The binder covered a mostly helical patch on a MerR family transcriptional regulator from Gammaproteobacteria, where leucine and tryptophan side chains lay among lysines, serines and a glutamate.

Target sequence: MYIGAVAKQTGLSIKAIRLYEEWGLISAPIRKGRYRTYSATDIKQLLLIKEAKTLGIKLSQLKDLFTEGEQAAQLESVQQFLLNIKADFQRQISELEDKLVRLDACIDGLDTCESRA

Starting design, a 73-residue minibinder: SEAAAEAARRRDRRLIGMAADKVMGKMNGEDEEEDEFMTLEDAIDILEWVAKQPDPDNRREARALLKKARKVA

Computed backbone of the complex, before any changes:
């Protein structure tokens, strides 16, 4: 897949894709003639980078993560990293929901909160 | 190897150039629409990363640009 189609599919600018390639956040693309070609793995990694930035993760943090491994096993490790972030957000939501239930109970029992010590 | 080290120095210099373009644009009031690919925060991130790399010339240049970037941040 060529860079124009990759940009369209990922919603990233061509400049962003070239920056990530230059910094080594994706592998150097295979050329066919004078054109860069991108694999399905490259596209998934670009989408990961885009989503990580949306979540406030710095590009340097991703660079450190990718440098620790550059094979298919690394891709699975990065996927697991995102799943761990998701799980952490889910835990935070659950904790806040629990706090709201307890706050509601305290509000409802204001007349009796002091008798329940 | 020396060839790998030279390649890394050249890459880091190119990264500095990209970040410098963003910093100088902000300093000059060239408010190009915020390029979705590189914000000023991205440029600072790149420069901080390069400032930790082995090449002393690249480190010095990155730190000088960081000083400028933080004034406009």
């Amino acid at each position: 897949m060529y860079i124009g189609a990759v940009a369209k599919q990922t919603g990233l600018s061509i400049k962003a894709i070239r920056l990530y390639e230059e910094w080594g956040l994706i592998s150097a693309p295979i050329r066919k003639g004078r054109y860069r070609t991108y694999s399905a793995t490259d596209i998934k990694q670009l989408l990961l980078i885009k989503e990580a930035k949306t979540l406030g993760i710095k590009l340097s943090q991703l660079k450190d993560l990718f440098t620790e491994g550059e094979q298919a096993a690394q891709l699975e490790s990065v996927q697991q990293f995102l799943l761990n972030i998701k799980a952490d957000f889910q835990r935070q939501i659950s904790e806040l929901e629990d706090k709201l239930v307890r706050l509601d109970a305290c509000i409802d029992g204001l007349d009796t909160c002091e008798s329940r010590a | 190897s020396e060839a790998a080290a030279e390649a890394a120095r050249r890459r880091d210099r190119r990264l500095i150039g990209m970040a410098a373009d963003k910093v100088m644009g902000k300093m000059n009031g060239e408010d190009e629409e915020e390029d979705e690919f590189m914000t000023l925060e991205d440029a600072i991130d790149i420069l901080e990363w390069v400032a930790k790399q082995p090449d002393p010339d690249n480190r010095r240049e990155a730190r000088a640009l960081l000083k400028k970037a933080r004034k406009v941040a």

All structures were computed, and each change in binding reflects how a structure prediction model rated the variant's interface, with nothing measured.

At the start, the binder's first helix set Arg11, Arg14, Leu15 and Met18 against target Leu19, Glu22 and Trp23. The following loop placed Phe37 on target Lys15 and Ala16, and Met38 on target Leu19. From the second helix, Asp42 paired with target Lys53, Asp45 met the target stretch from Lys58 to Ser60, and Ile46 and Trp49 touched target Trp23. Each trial was compared with the parent, the best design up to that point.

Trial 1, Phe37Trp/Asp45Lys, scored below the parent. Binder Asp45 had hydrogen-bonded to target Ser60 and the backbone of target Leu59 and Ser60. Lysine cannot accept such bonds and would bring positive charge near target Lys58. That was a plausible cost, but the variant could not be placed reliably, and the larger ring at binder position 37 may have contributed.

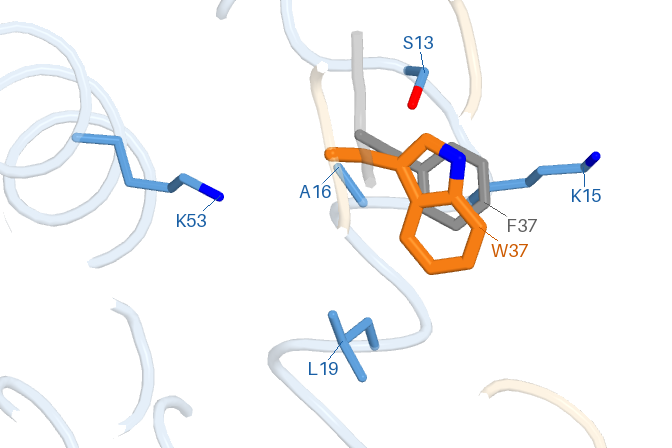
Phe37Trp near target Lys15, Ala16 and Leu19, with the old side chain gray, the new one orange and target residues blue. Throughout, dashed lines are the polar contacts of just the one model drawn; the text follows the consensus of the predictions, so the two can differ.

In trial 2, Leu15Lys/Trp49Ala scored about level with the parent, which was kept. The new lysine still lay against target Glu22 and Trp23, presumably through its hydrocarbon stem. The alanine retained target Trp23 but gave up target Ser60 and Lys63. The binder also shifted: its Met18 reached target Arg18, its Asp35 bonded to target Ser13, and its Phe37 left target Lys15 and Ala16 for Leu12. These gains may have offset the losses.

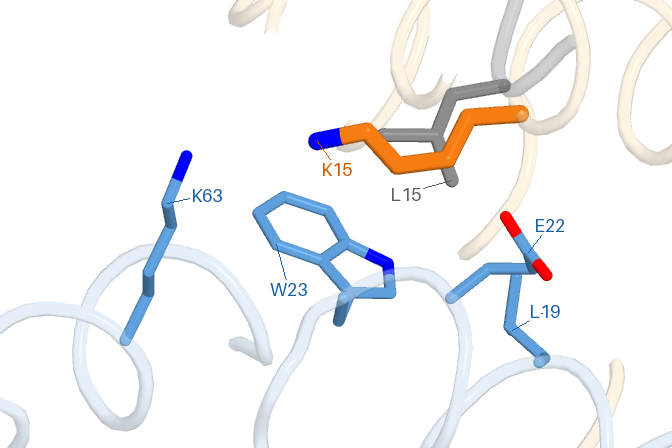
Leu15Lys beside target Leu19, Glu22, Trp23 and Lys63.

Met18Arg/Asp45Leu, in trial 3, was a far poorer predicted binder. No dependable pose emerged. Leucine could not supply the hydrogen bonds of binder Asp45, and arginine put a charge where methionine had covered target Leu19, so either swap could have been responsible.

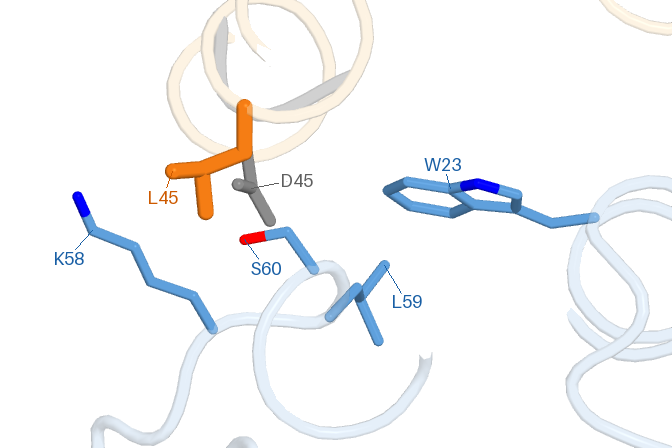
Asp45Leu, overlaid on the parent's pose, with target Trp23, Lys58, Leu59 and Ser60.

Trial 4 tested Leu15Ile/Ile46Asn, which scored below the parent. Both original side chains had rested on target Trp23. Branching nearer the backbone at one position and a polar amide at the other may have suited that ring less well, though the variant's placement was uncertain.

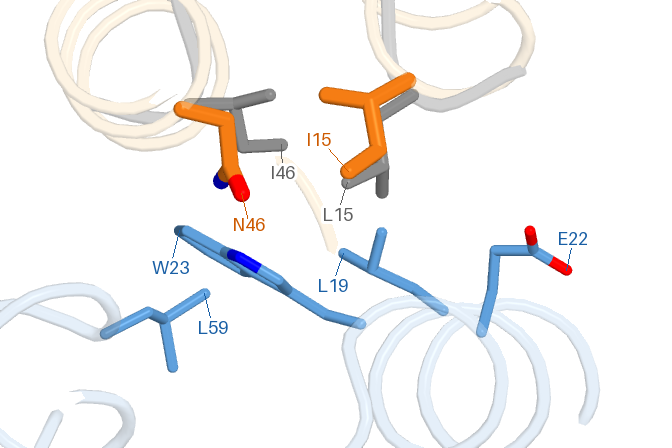
Leu15Ile/Ile46Asn, overlaid on the parent's pose, with target Leu19, Glu22, Trp23 and Leu59.

Leu15His/Phe37Tyr made a poorer predicted binder in trial 5. Both swaps added polarity to nonpolar side chains, one facing target Glu22 and Trp23, the other target Lys15 and Ala16. The model settled on no trustworthy arrangement, and the two effects could not be separated.

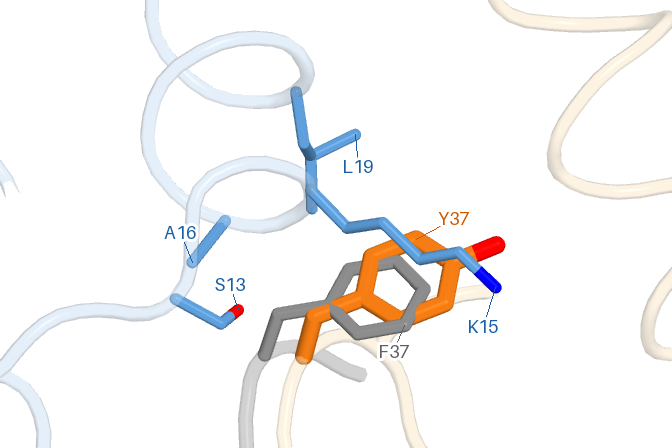
Phe37Tyr with target Ser13, Lys15, Ala16 and Leu19.

Trial 6, Phe37Met alone, scored above the parent. Where phenylalanine had touched target Lys15 and Ala16, methionine lay against target Leu12 and Lys53, and its backbone hydrogen-bonded to that lysine. Binder Asp35 also gained a bond to target Ser13. The flexible side chain probably let the loop settle where its polar groups found partners. This variant became the parent.

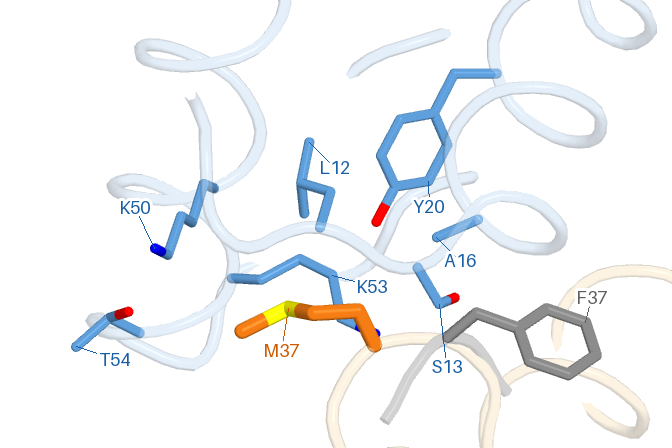
Phe37Met among target Leu12, Ser13, Tyr20, Lys50 and Lys53.

In trial 7, Met37Gln/Ile46Val was a better predicted binder. Glutamine kept the contact with target Leu12 and the backbone bond to target Lys53, though it stopped packing against that lysine, and its backbone gained a bond to target Tyr20. Valine touched target Leu19 and Trp23, as the parent's isoleucine had. Binder Met38 now reached target Lys15 and Ala16, and binder Asp42 reached target Leu59. Closer seating seemed likely, but neither swap could be credited alone. Both were carried forward.

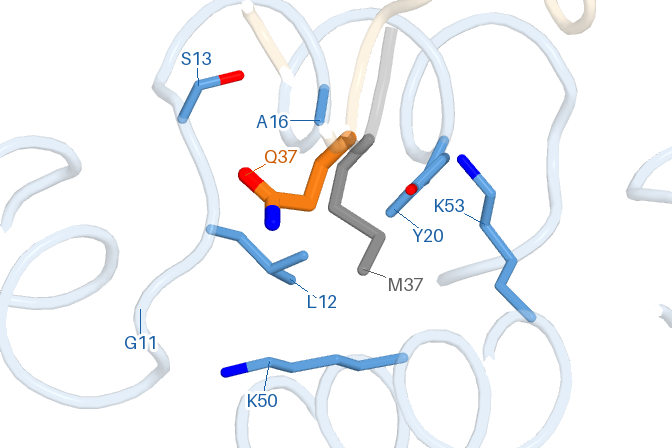
Met37Gln among target Leu12, Ser13, Ala16, Tyr20 and Lys53.

Arg14His left the score essentially unchanged in trial 8 and was not kept. Histidine stayed against target Glu22, with a hydrogen bond replacing the salt bridge, which suggested that a full positive charge was dispensable here.

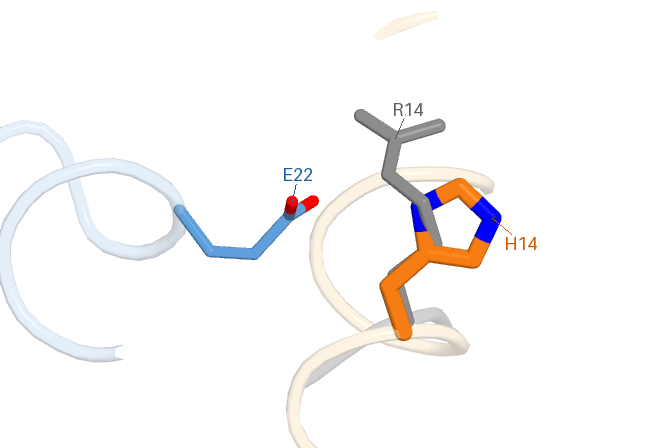
Arg14His beside target Glu22.

Trial 9, Arg14Lys/Glu61Ile, scored on a par with the parent, which stayed in place. Lysine touched target Glu22 without forming the salt bridge. Binder position 61, in the third helix, had no lasting contact with the target before or after.

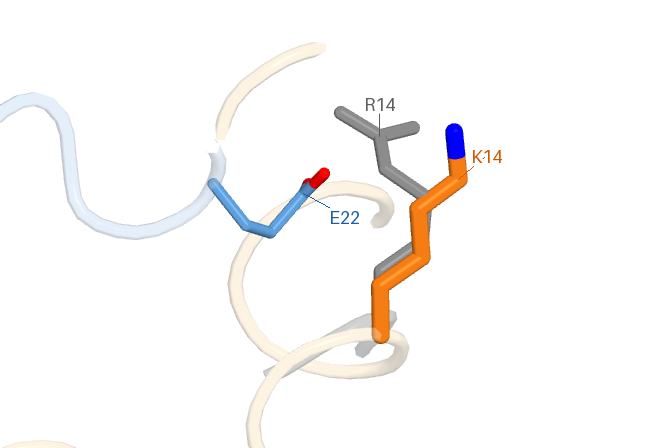
Arg14Lys beside target Glu22.

With Arg11His, trial 10 scored far below the parent. Arginine had leaned on target Glu22, close to the like charge of target Lys63. Histidine still touched that glutamate and bonded to its backbone, so the local contacts did not explain the drop. Farther away, binder Gln37 lost its bond to target Tyr20, binder Met38 left target Ala16, and binder Val46 left target Leu19, suggesting a disturbance across the interface.

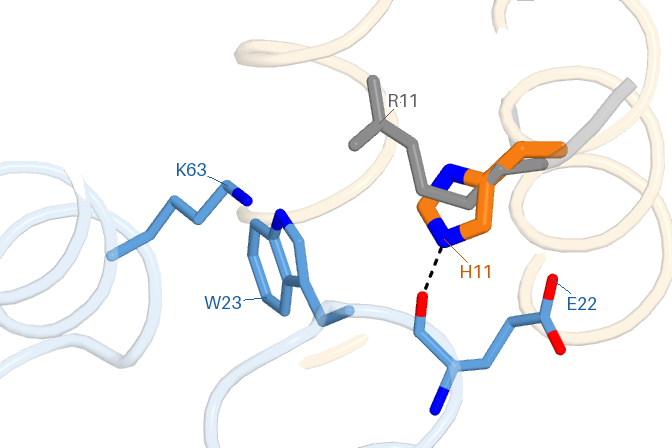
Arg11His with target Glu22, Trp23 and Lys63.

Trial 11, Met18Asp, gave a much poorer predicted binder. Methionine had spanned target Arg18, Leu19 and Glu22, whereas aspartate held no consistent contact. A short, charged side chain was probably unable to cover the leucine and may have been repelled by the glutamate. The binder's loop again lost its contacts with target Tyr20 and Ala16.

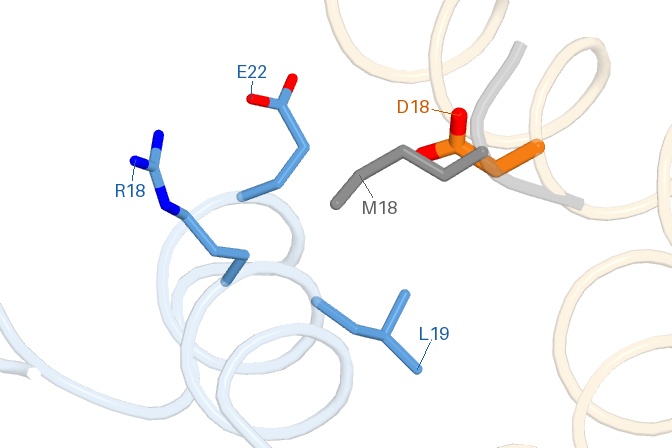
Met18Asp with target Arg18, Leu19 and Glu22.

Leu15Phe/Glu32Gln scored far below the parent in trial 12, and its pose was unreliable. Binder Glu32 had made no regular contact, while binder Leu15 had sat against target Glu22 and Trp23. A poor fit of the rigid ring was therefore the likelier cause, although the pair did not isolate it.

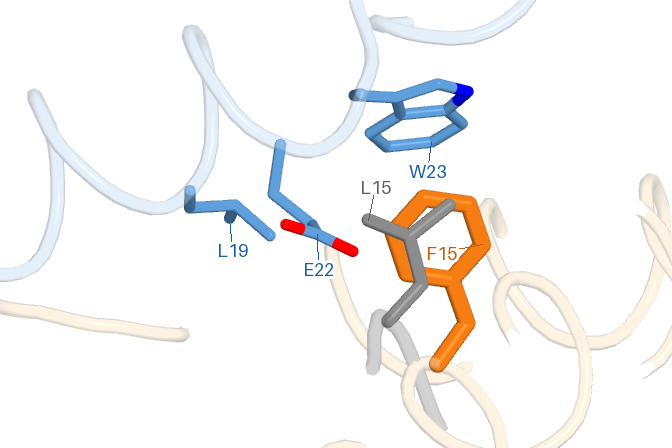
Leu15Phe beside target Leu19, Glu22 and Trp23.

In trial 13, Met18Trp/Asp45Phe was a far poorer predicted binder. The new contacts could not be read with confidence. Phenylalanine had no means of replacing the aspartate's bonds to target Leu59 and Ser60, and tryptophan may have been too bulky for the methionine's place.

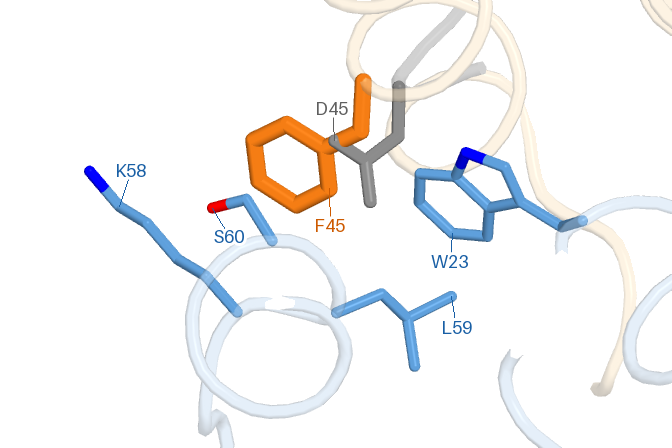
Asp45Phe with target Trp23, Lys58, Leu59 and Ser60.

Trial 14 paired Leu15Arg/Trp49Val and scored far below the parent. Both replaced residues had flanked target Trp23, and no clear binding arrangement remained. Lost nonpolar cover was at most a partial explanation, since an earlier parent had tolerated lysine and alanine at these positions, with a shift in pose.

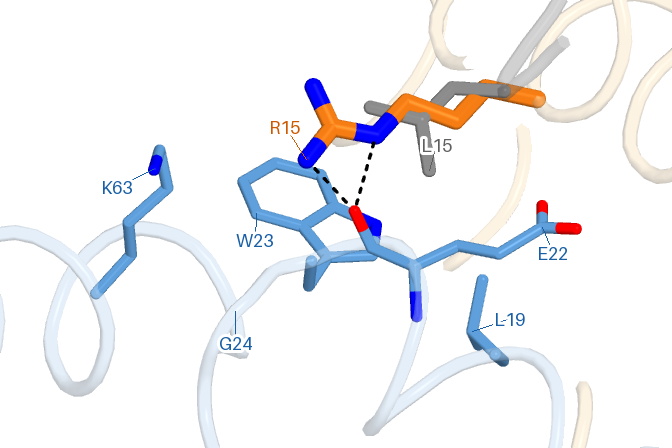
Leu15Arg near target Leu19, Glu22, Trp23, Gly24 and Lys63.

Gln37Phe/Met38Tyr, in trial 15, scored above the parent and replaced it. Phenylalanine lay against target Leu12, Lys50 and Lys53, keeping the backbone bond to target Tyr20 but losing the one to target Lys53. Tyrosine covered target Lys15, Ala16 and Leu19, as methionine had. Binder position 37 thus held its starting residue again, but on a different patch, where the lysines' hydrocarbon stems could plausibly support a ring. The gain belonged to the two swaps together.

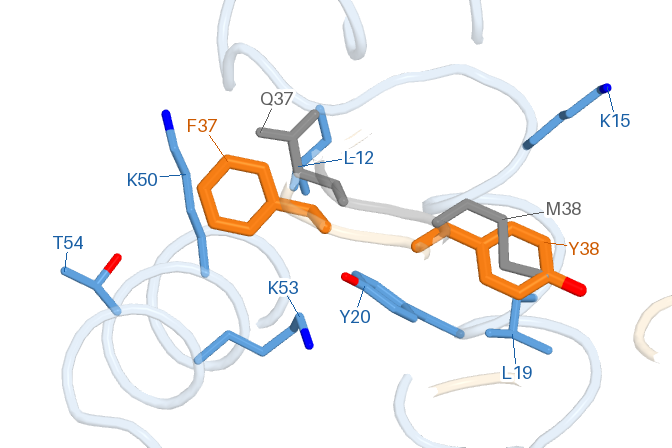
Gln37Phe/Met38Tyr among target Leu12, Lys15, Leu19, Tyr20, Lys50 and Lys53.

Trial 16, Arg11Met/Leu15Phe, produced a much poorer predicted binder. Methionine only grazed target Glu22, and phenylalanine kept target Trp23 but lost the glutamate. Binder Arg14 also stopped packing against target Glu22, binder Met18 left target Arg18, and binder Val46 left target Leu19. The first helix appeared to have loosened, through either swap or both.

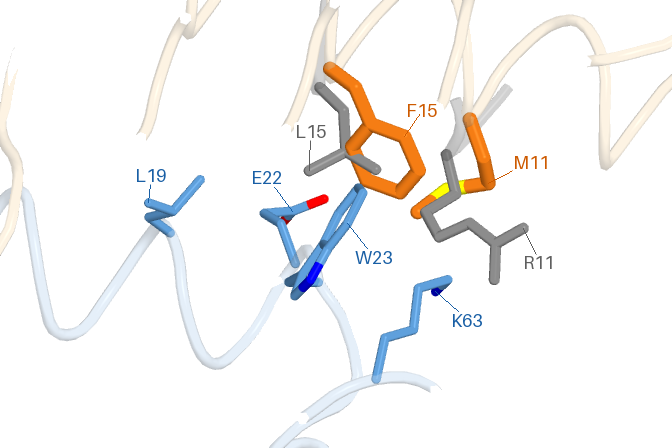
Arg11Met/Leu15Phe with target Leu19, Glu22, Trp23 and Lys63.

In trial 17, Arg14Asn scored about the same as the parent and was not adopted. Asparagine touched target Glu22 and traded the salt bridge for a hydrogen bond, much as histidine had. Binder Trp49 gained a bond to target Asp64, while binder Arg11 slipped off target Glu22.

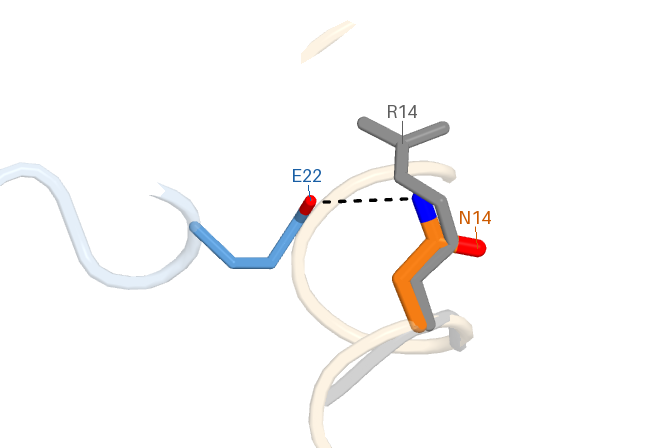
Arg14Asn beside target Glu22.

The best design overall came from trial 15. It differed from the start by Met38Tyr/Ile46Val and was a far better predicted binder, with a confidently modelled interface.

Final sequence: SEAAAEAARRRDRRLIGMAADKVMGKMNGEDEEEDEFYTLEDAIDVLEWVAKQPDPDNRREARALLKKARKVA

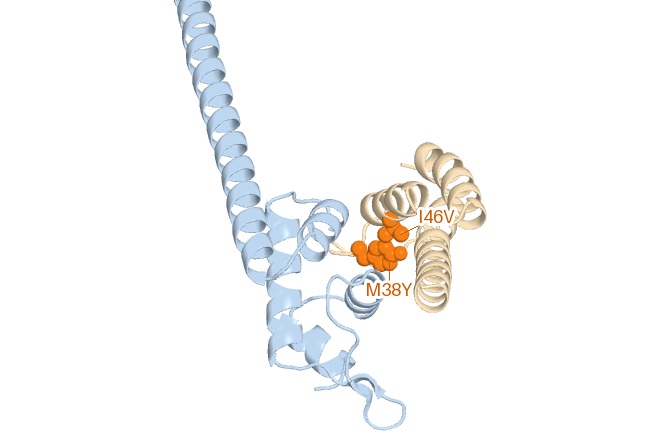
The whole final complex, with the target pale blue, the binder pale orange and the Met38Tyr/Ile46Val side chains as orange spheres.

Taken together, the predictions favored nonpolar cover over target Leu19 and Trp23, supplied by binder Leu15, Met18, Val46 and Trp49. Aspartate at binder position 18 was strongly disfavored on its own. Replacements of binder Leu15, always tested with another swap, scored lower except for Leu15Lys/Trp49Ala. Near target Glu22, arginine was much preferred to histidine at binder position 11, whereas position 14 accepted arginine, histidine, lysine or asparagine and appeared to need no salt bridge.

In the binder's loop, the predictions favored Phe37 and Tyr38 together, the first reaching target Leu12 and the second covering target Lys15, Ala16 and Leu19, with binder Asp35 bonded to target Ser13. Methionine and glutamine also served at binder position 37, so the seating of the loop seemed to matter more than any one side chain. On the second helix, the favored design kept two small acidic residues: Asp42, never varied, paired with target Lys53, and Asp45 bonded to target Leu59 and Ser60. Every variant with a positive or nonpolar residue at binder position 45 scored lower, so the predictions favored avoiding those, with the caution that each came alongside a second swap.